# Mutating a helical minibinder against YhbY

The starting design was a 90-residue helical minibinder that lay with its first, second and fourth helices against YhbY, an RNA-binding ribosome assembly protein from Eubacteriales. All structures and binding outcomes here were predicted by computation, and none came from an experiment.

Target: MAINGNQRAYLRAEANSLDSLLHIGKDDVNENIITELDNLLRTRELVKVTVLKTNTTPIKELANDLAEKTAADIVQVIGRKFVLYKFSEELAKKGKTIYNL

Starting design: SLRAQSRALRNELRELEFELYRNPNLSSSERRRLYLRMAKLAYKLAYIRAYIFSPEDKKNGKPGGPVGKAVFKITMNRYKHYLKWAKEQQ

The binder's first helix reached from target Glu68, past Met1 and Asp73, to Phe87 and Glu89. Its second helix met target Glu68 and Lys69. Its fourth ran from target Glu31 and Ile34 to a charged helical patch formed by Glu89, Glu90 and Lys93. Mutations were made only in the binder, always on the running best.

## R14M, E15K and A70Q

In the first helix, Arg14 hydrogen-bonded to the backbone of target Met1 and formed a salt bridge with Asp73, while binder Glu15 had no stable partner. Ala70, in the fourth helix, rested against target Glu31 and Ile34.

The result was a large predicted loss, and the starting design was kept. No reliable pose emerged, so the cause was uncertain, though glutamine may have been too bulky for the space alanine occupied.

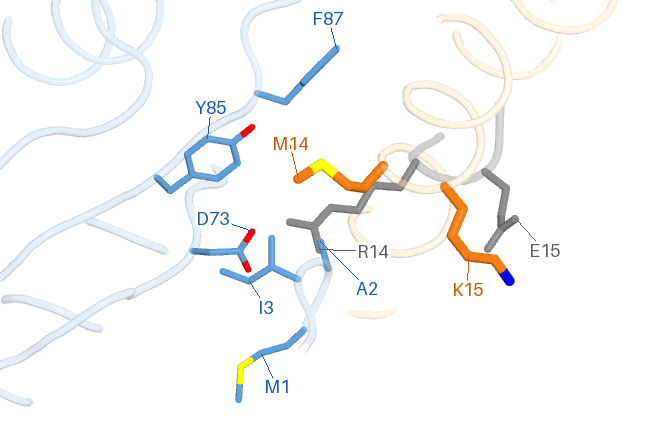
R14M and E15K are shown near target Met1, Asp73 and Phe87, with old side chains gray, new ones orange and target residues blue. Dashes in these pictures mark polar contacts in a single prediction; a bond that most other predictions lack is treated as absent in the text.

## E17Q and R78K

Both positions faced target Glu89. Binder Glu17, in the first helix, held a like charge against it, and Arg78, in the fourth, formed a salt bridge with it.

The pair was predicted to strengthen binding and became the running best. Gln17 hydrogen-bonded to target Glu89, and Lys78 kept the bridge despite lying near target Lys86. Replacing a repelling acid with a neutral amide was the likelier source of the gain, although neither mutation was tested alone.

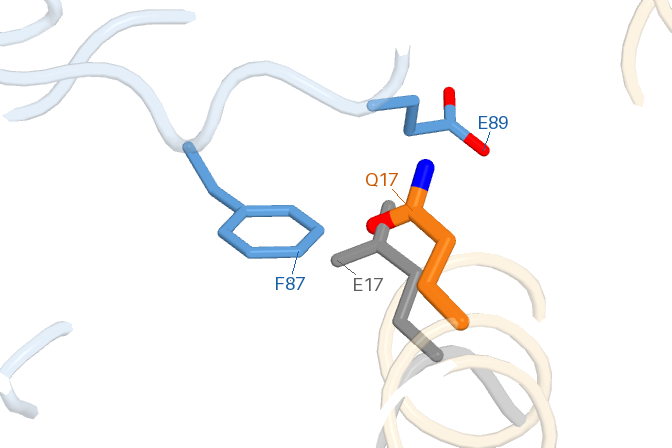
E17Q is shown beside target Phe87 and Glu89.

## N11Q, V67I and V71I

Asn11, in the first helix, grazed target Met1. In the fourth, Val67 lay against target Asn30, Ile34 and Lys69, and Val71 against that same lysine.

These mutations were predicted to be neutral and were not kept. Gln11 and Ile71 reproduced the old contacts, while Ile67 lost target Lys69. The slightly larger side chains apparently fitted without adding anything.

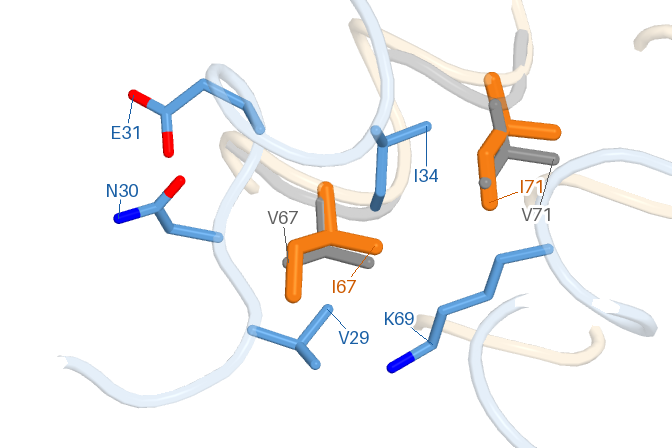
V67I and V71I are shown with target Asn30, Ile34 and Lys69.

## R10S, Q17S and Y21V

Along the first helix, Arg10 touched target Ala71, and Gln17 hydrogen-bonded to target Glu89. Tyr21 bonded to the same glutamate and covered target Phe87 and Ala92.

Predicted binding was about the same, and the running best stood. Ser17 preserved the hydrogen bond, but Ser10 and Val21 made no lasting contacts, and binder Arg14 lost its salt bridge. The contacts did not explain why so much could be given up.

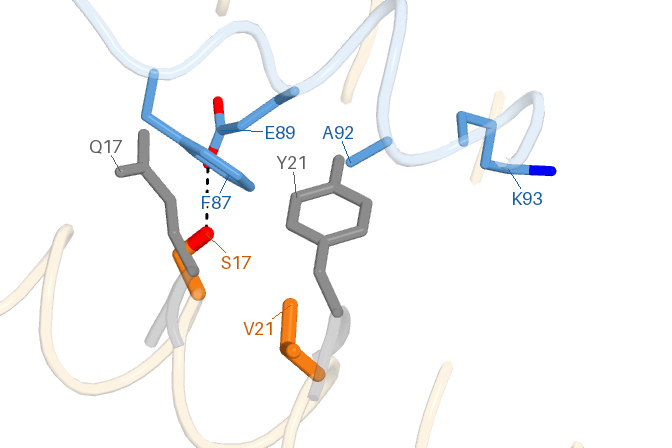
Y21V and Q17S are shown with target Phe87, Glu89 and Ala92.

## R14E, P66L and V67S

Arg14 engaged target Met1 and Asp73. Early in the fourth helix, Pro66 leaned on target Glu31, and Val67 on target Asn30, Ile34 and Lys69.

Neither a gain nor a loss was predicted, so the variant was set aside. Glu14 gave up the salt bridge but still bonded to the backbone of target Met1. Leu66 only brushed target Glu31, and Ser67 hydrogen-bonded to target Lys69. A positive charge at binder position 14 thus seemed dispensable, unless the other mutations compensated.

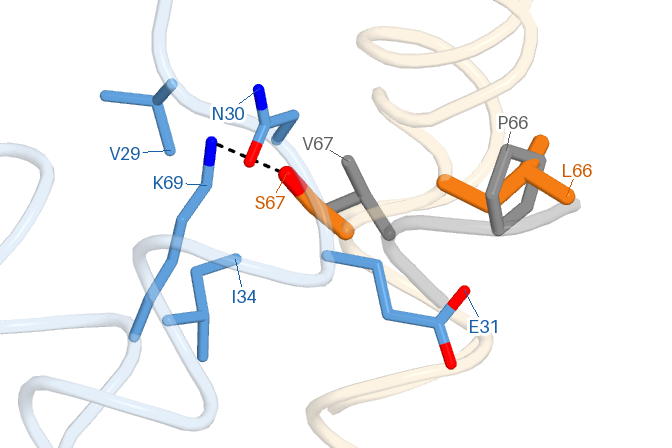
V67S and P66L are shown near target Glu31, Ile34 and Lys69.

## R3E, R14Y and R49D

Arg3, in the first helix, formed a salt bridge with target Glu68, and Arg14 held target Met1 and Asp73. From the second helix, Arg49 hydrogen-bonded to the backbone of target Glu68 and Lys69.

The combination was predicted to be strongly deleterious and was discarded. The binder could not be placed with confidence. Plausibly, the new acids were repelled by target Glu68, and aspartate could not donate the hydrogen bonds that arginine had supplied. Tyr14 may also have contributed.

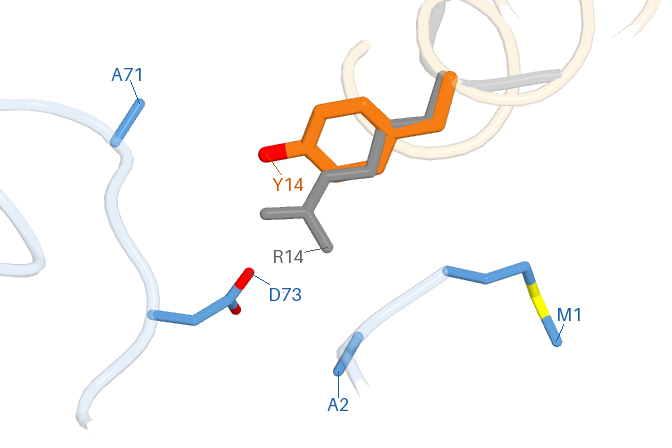
R14Y is shown near target Met1 and Asp73, with the variant laid onto the earlier design's pose.

## P66K and Y82K

Toward opposite ends of the fourth helix, Pro66 touched target Glu31, and Tyr82 lay against target Glu89 and hydrogen-bonded to it.

A large predicted loss left the running best in place. Lys66 still touched target Glu31, and Lys82 formed a salt bridge with target Glu89, but binder Gln17 lost its hold on that glutamate. Lysine may have disturbed the polar network there, or removing proline may have altered the start of the helix.

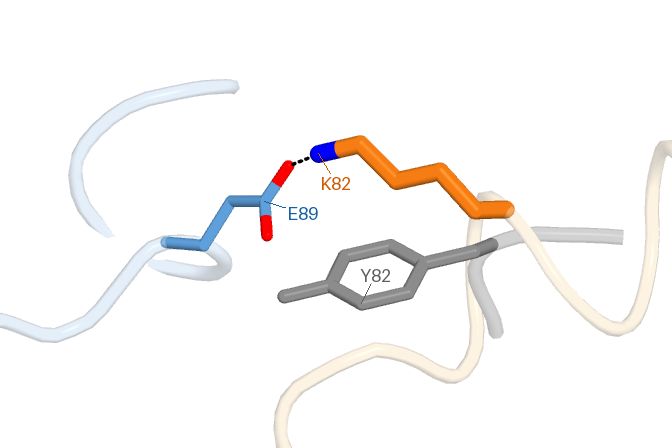
Y82K is shown with target Glu89.

## R14Q and R49K

Arg14 contacted target Met1 and Asp73, while Arg49 bonded to the backbone of target Glu68 and Lys69.

The variant was predicted to be neutral and was not carried forward. Gln14 made only glancing contacts, and Lys49 retained the bond to target Glu68. Binder Arg10 took over the bridge to target Asp73, which may have cushioned the removal of Arg14.

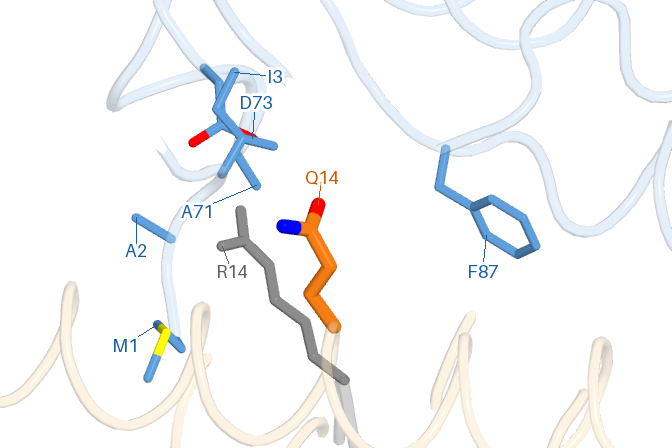
R14Q is shown among target Met1, Ala2, Asp73 and Phe87.

## R3V and F53M

Arg3 paired with target Glu68, and the ring of Phe53, in the second helix, lay across target Glu68 and Lys69.

These mutations were predicted to weaken binding and were dropped. Val3 had no stable contact, whereas Met53 touched the same residues as the ring had. The missing salt bridge was the simplest explanation, though flexible methionine may also have packed less well.

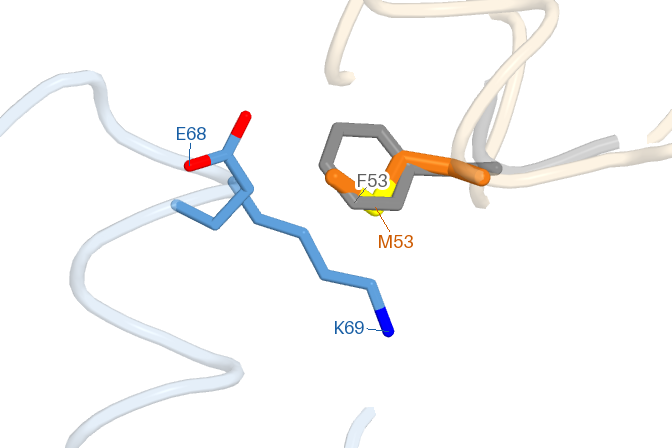
F53M is shown against target Glu68 and Lys69.

## R14K, E15H and Q17D

In the first helix, Arg14 held target Met1 and Asp73, Glu15 skimmed that methionine, and Gln17 hydrogen-bonded to target Glu89.

The outcome was a predicted loss, and the running best was unchanged. Lys14 kept target Met1 without the salt bridge, and His15 had no steady partner. Asp17 put a negative charge back beside target Glu89, from which binder Tyr21 also disengaged. That repulsion was the likely cause, consistent with the earlier gain when Glu17 was replaced.

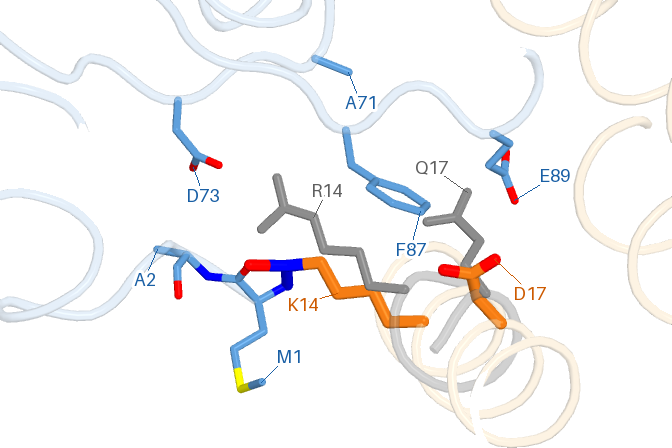
R14K and Q17D are shown with target Met1, Asp73 and Glu89.

## Y21W, F53L and Y82E

Tyr21 and Tyr82 both hydrogen-bonded to target Glu89, the former also covering target Phe87 and Ala92. Phe53 rested on target Glu68 and Lys69.

Binding was predicted to weaken greatly, and the variant was rejected. The binder shifted, leaving Trp21 and Glu82 without stable contacts, although Leu53 kept its partners. An acid facing target Glu89 probably contributed, as might the bulk of tryptophan.

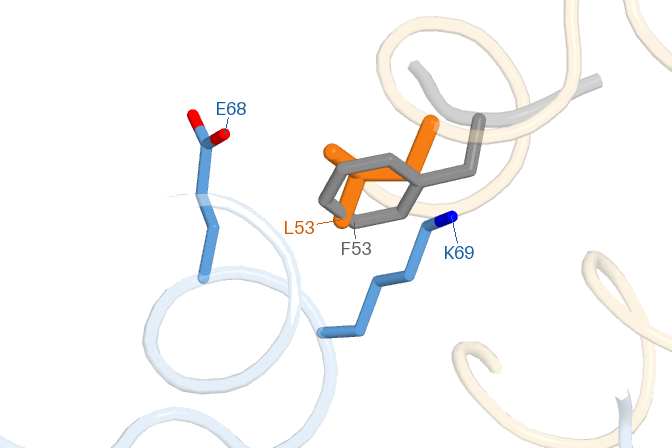
F53L is shown beside target Glu68 and Lys69.

## R14K, V71I and Y82N

Arg14 engaged target Met1 and Asp73, Val71 touched target Lys69, and Tyr82 both packed against and hydrogen-bonded to target Glu89.

Together they were predicted to be beneficial, and all three entered the running best. Lys14 held target Met1, Ile71 stayed on target Lys69, and Asn82 kept the hydrogen bond. Binder Gln17 traded its bond to target Glu89 for contact with Phe87, while binder Val67 loosened. A compact neutral donor may have suited the crowded surroundings of the glutamate, but the contacts singled out no mutation.

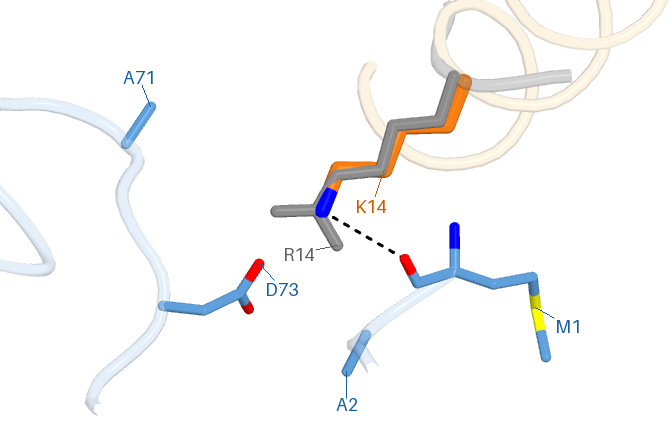
R14K is shown near target Met1, Ala71 and Asp73.

## M38N and V67S

Both residues made only faint contact, Met38 of the second helix with target Glu89, and Val67 with target Glu31 and Ile34.

The predicted loss was large, and neither mutation was kept. Asn38 still grazed target Glu89 and Ser67 bonded to target Lys69, but the fourth helix lost packing on target Glu31 and Glu90. Because V67S had appeared in a neutral variant, suspicion fell on M38N. The methionine may have supported the binder's own helical packing.

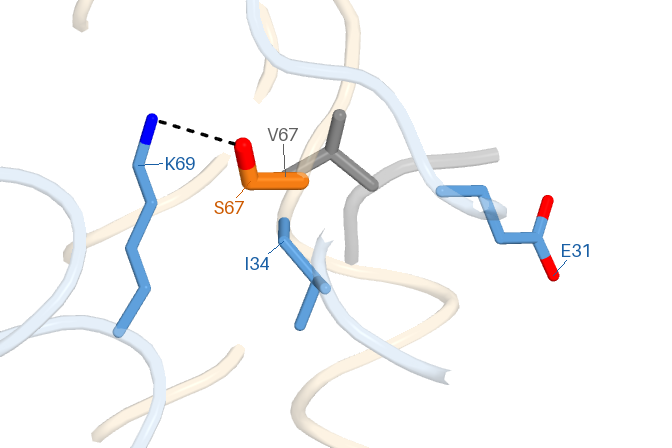
V67S is shown with target Glu31, Ile34 and Lys69.

## E15A, V67I and H81R

Glu15 had no steady partner, and Val67 lightly touched target Glu31 and Ile34. His81, in the fourth helix, lay against target Glu90.

A predicted gain made this variant the running best. Ala15 remained off the interface, Ile67 packed against target Asn30 and Ile34, and Arg81 stayed on target Glu90 despite nearby target Arg42. Isoleucine plausibly restored packing that valine had lost, which would explain why it seemed to add nothing earlier. A more positive binder may also have suited this acidic surface.

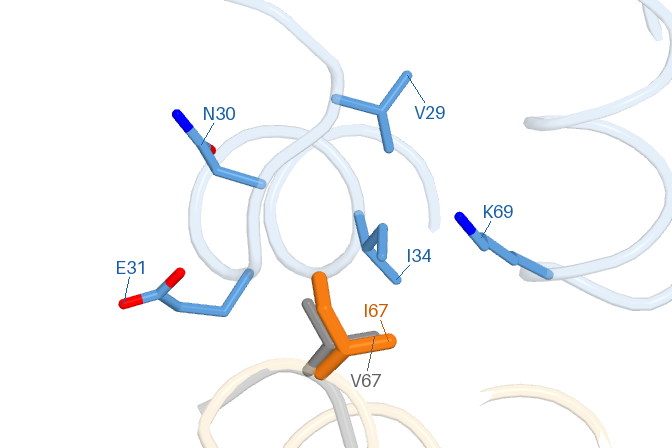
V67I is shown beside target Asn30, Glu31 and Ile34.

## S6R, Y35F and M38L

Ser6, in the first helix, made no lasting contact. In the second, Tyr35 rested on target Lys93, and Met38 just reached target Glu89.

The set was predicted to be strongly deleterious and was not adopted. Arg6 only skimmed target Glu68, while Phe35 and Leu38 had no stable partners. The binder shifted, losing contacts with target Asp73 and Phe87. This again suggested a structural role for Met38, though the missing hydroxyl of Tyr35 or the added arginine could also have mattered.

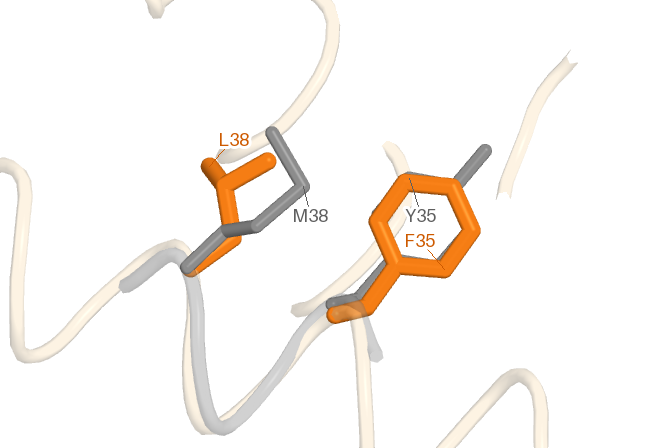
Y35F and M38L are shown with the old binder laid onto the new pose and no target residue near enough to draw.

## F18H, S28N and R81Q

Neither Phe18, in the first helix, nor Ser28, in the second, steadily touched the target. Arg81 lay on target Glu90, close to target Arg42.

The mutations were predicted to leave binding essentially unchanged and were not retained. His18 and Asn28 stayed off the interface, and Gln81 scarcely reached target Glu90. Relief of the repulsion from target Arg42 may have offset the lost packing.

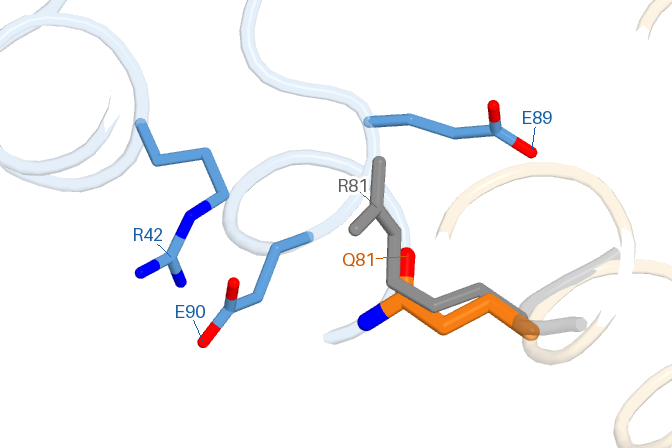
R81Q is shown with target Arg42, Glu89 and Glu90.

## The final design: R14K, E15A, E17Q, V67I, V71I, R78K, H81R and Y82N

The best design overall was the variant that added E15A, V67I and H81R. It represented a large predicted gain over the start, and its interface was modelled with confidence.

Final design: SLRAQSRALRNELKALQFELYRNPNLSSSERRRLYLRMAKLAYKLAYIRAYIFSPEDKKNGKPGGPIGKAIFKITMNKYKRNLKWAKEQQ

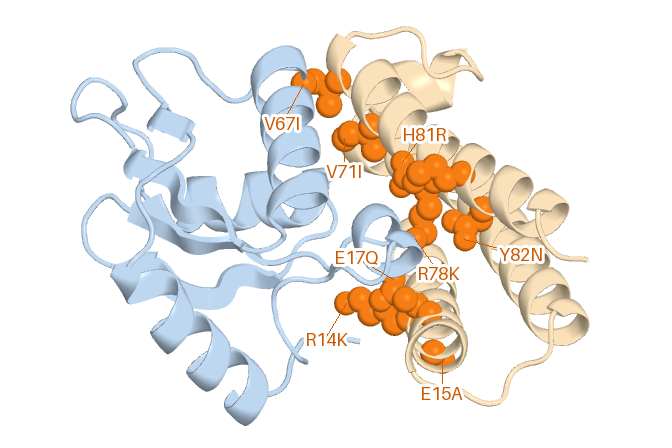
The final complex is shown with the target pale blue, the binder pale orange and side chains that differ from the start as orange spheres.

## What YhbY wants from a binder

Around target Glu89, the predictions favored neutral polar side chains at binder positions 17 and 82, with a salt bridge from Lys78. Binder Arg81, Trp85 and Glu88 covered the adjoining target Glu90 and Lys93. At target Glu68 and Lys69, the favored designs kept a positive charge at position 3, a basic hydrogen-bond donor at 49 and phenylalanine at 53. Isoleucines at 67 and 71 and a small alanine at 70 seated the fourth helix. Lys14 held target Met1 and Asp73 in the final model, but that position also tolerated glutamate and glutamine.

The predictions argued against acids at binder positions 3, 17, 49 and 82, lysine at 82, and replacing Met38, however slight its contact with the target. Since every variant combined mutations, these preferences remained inferences from groups of changes.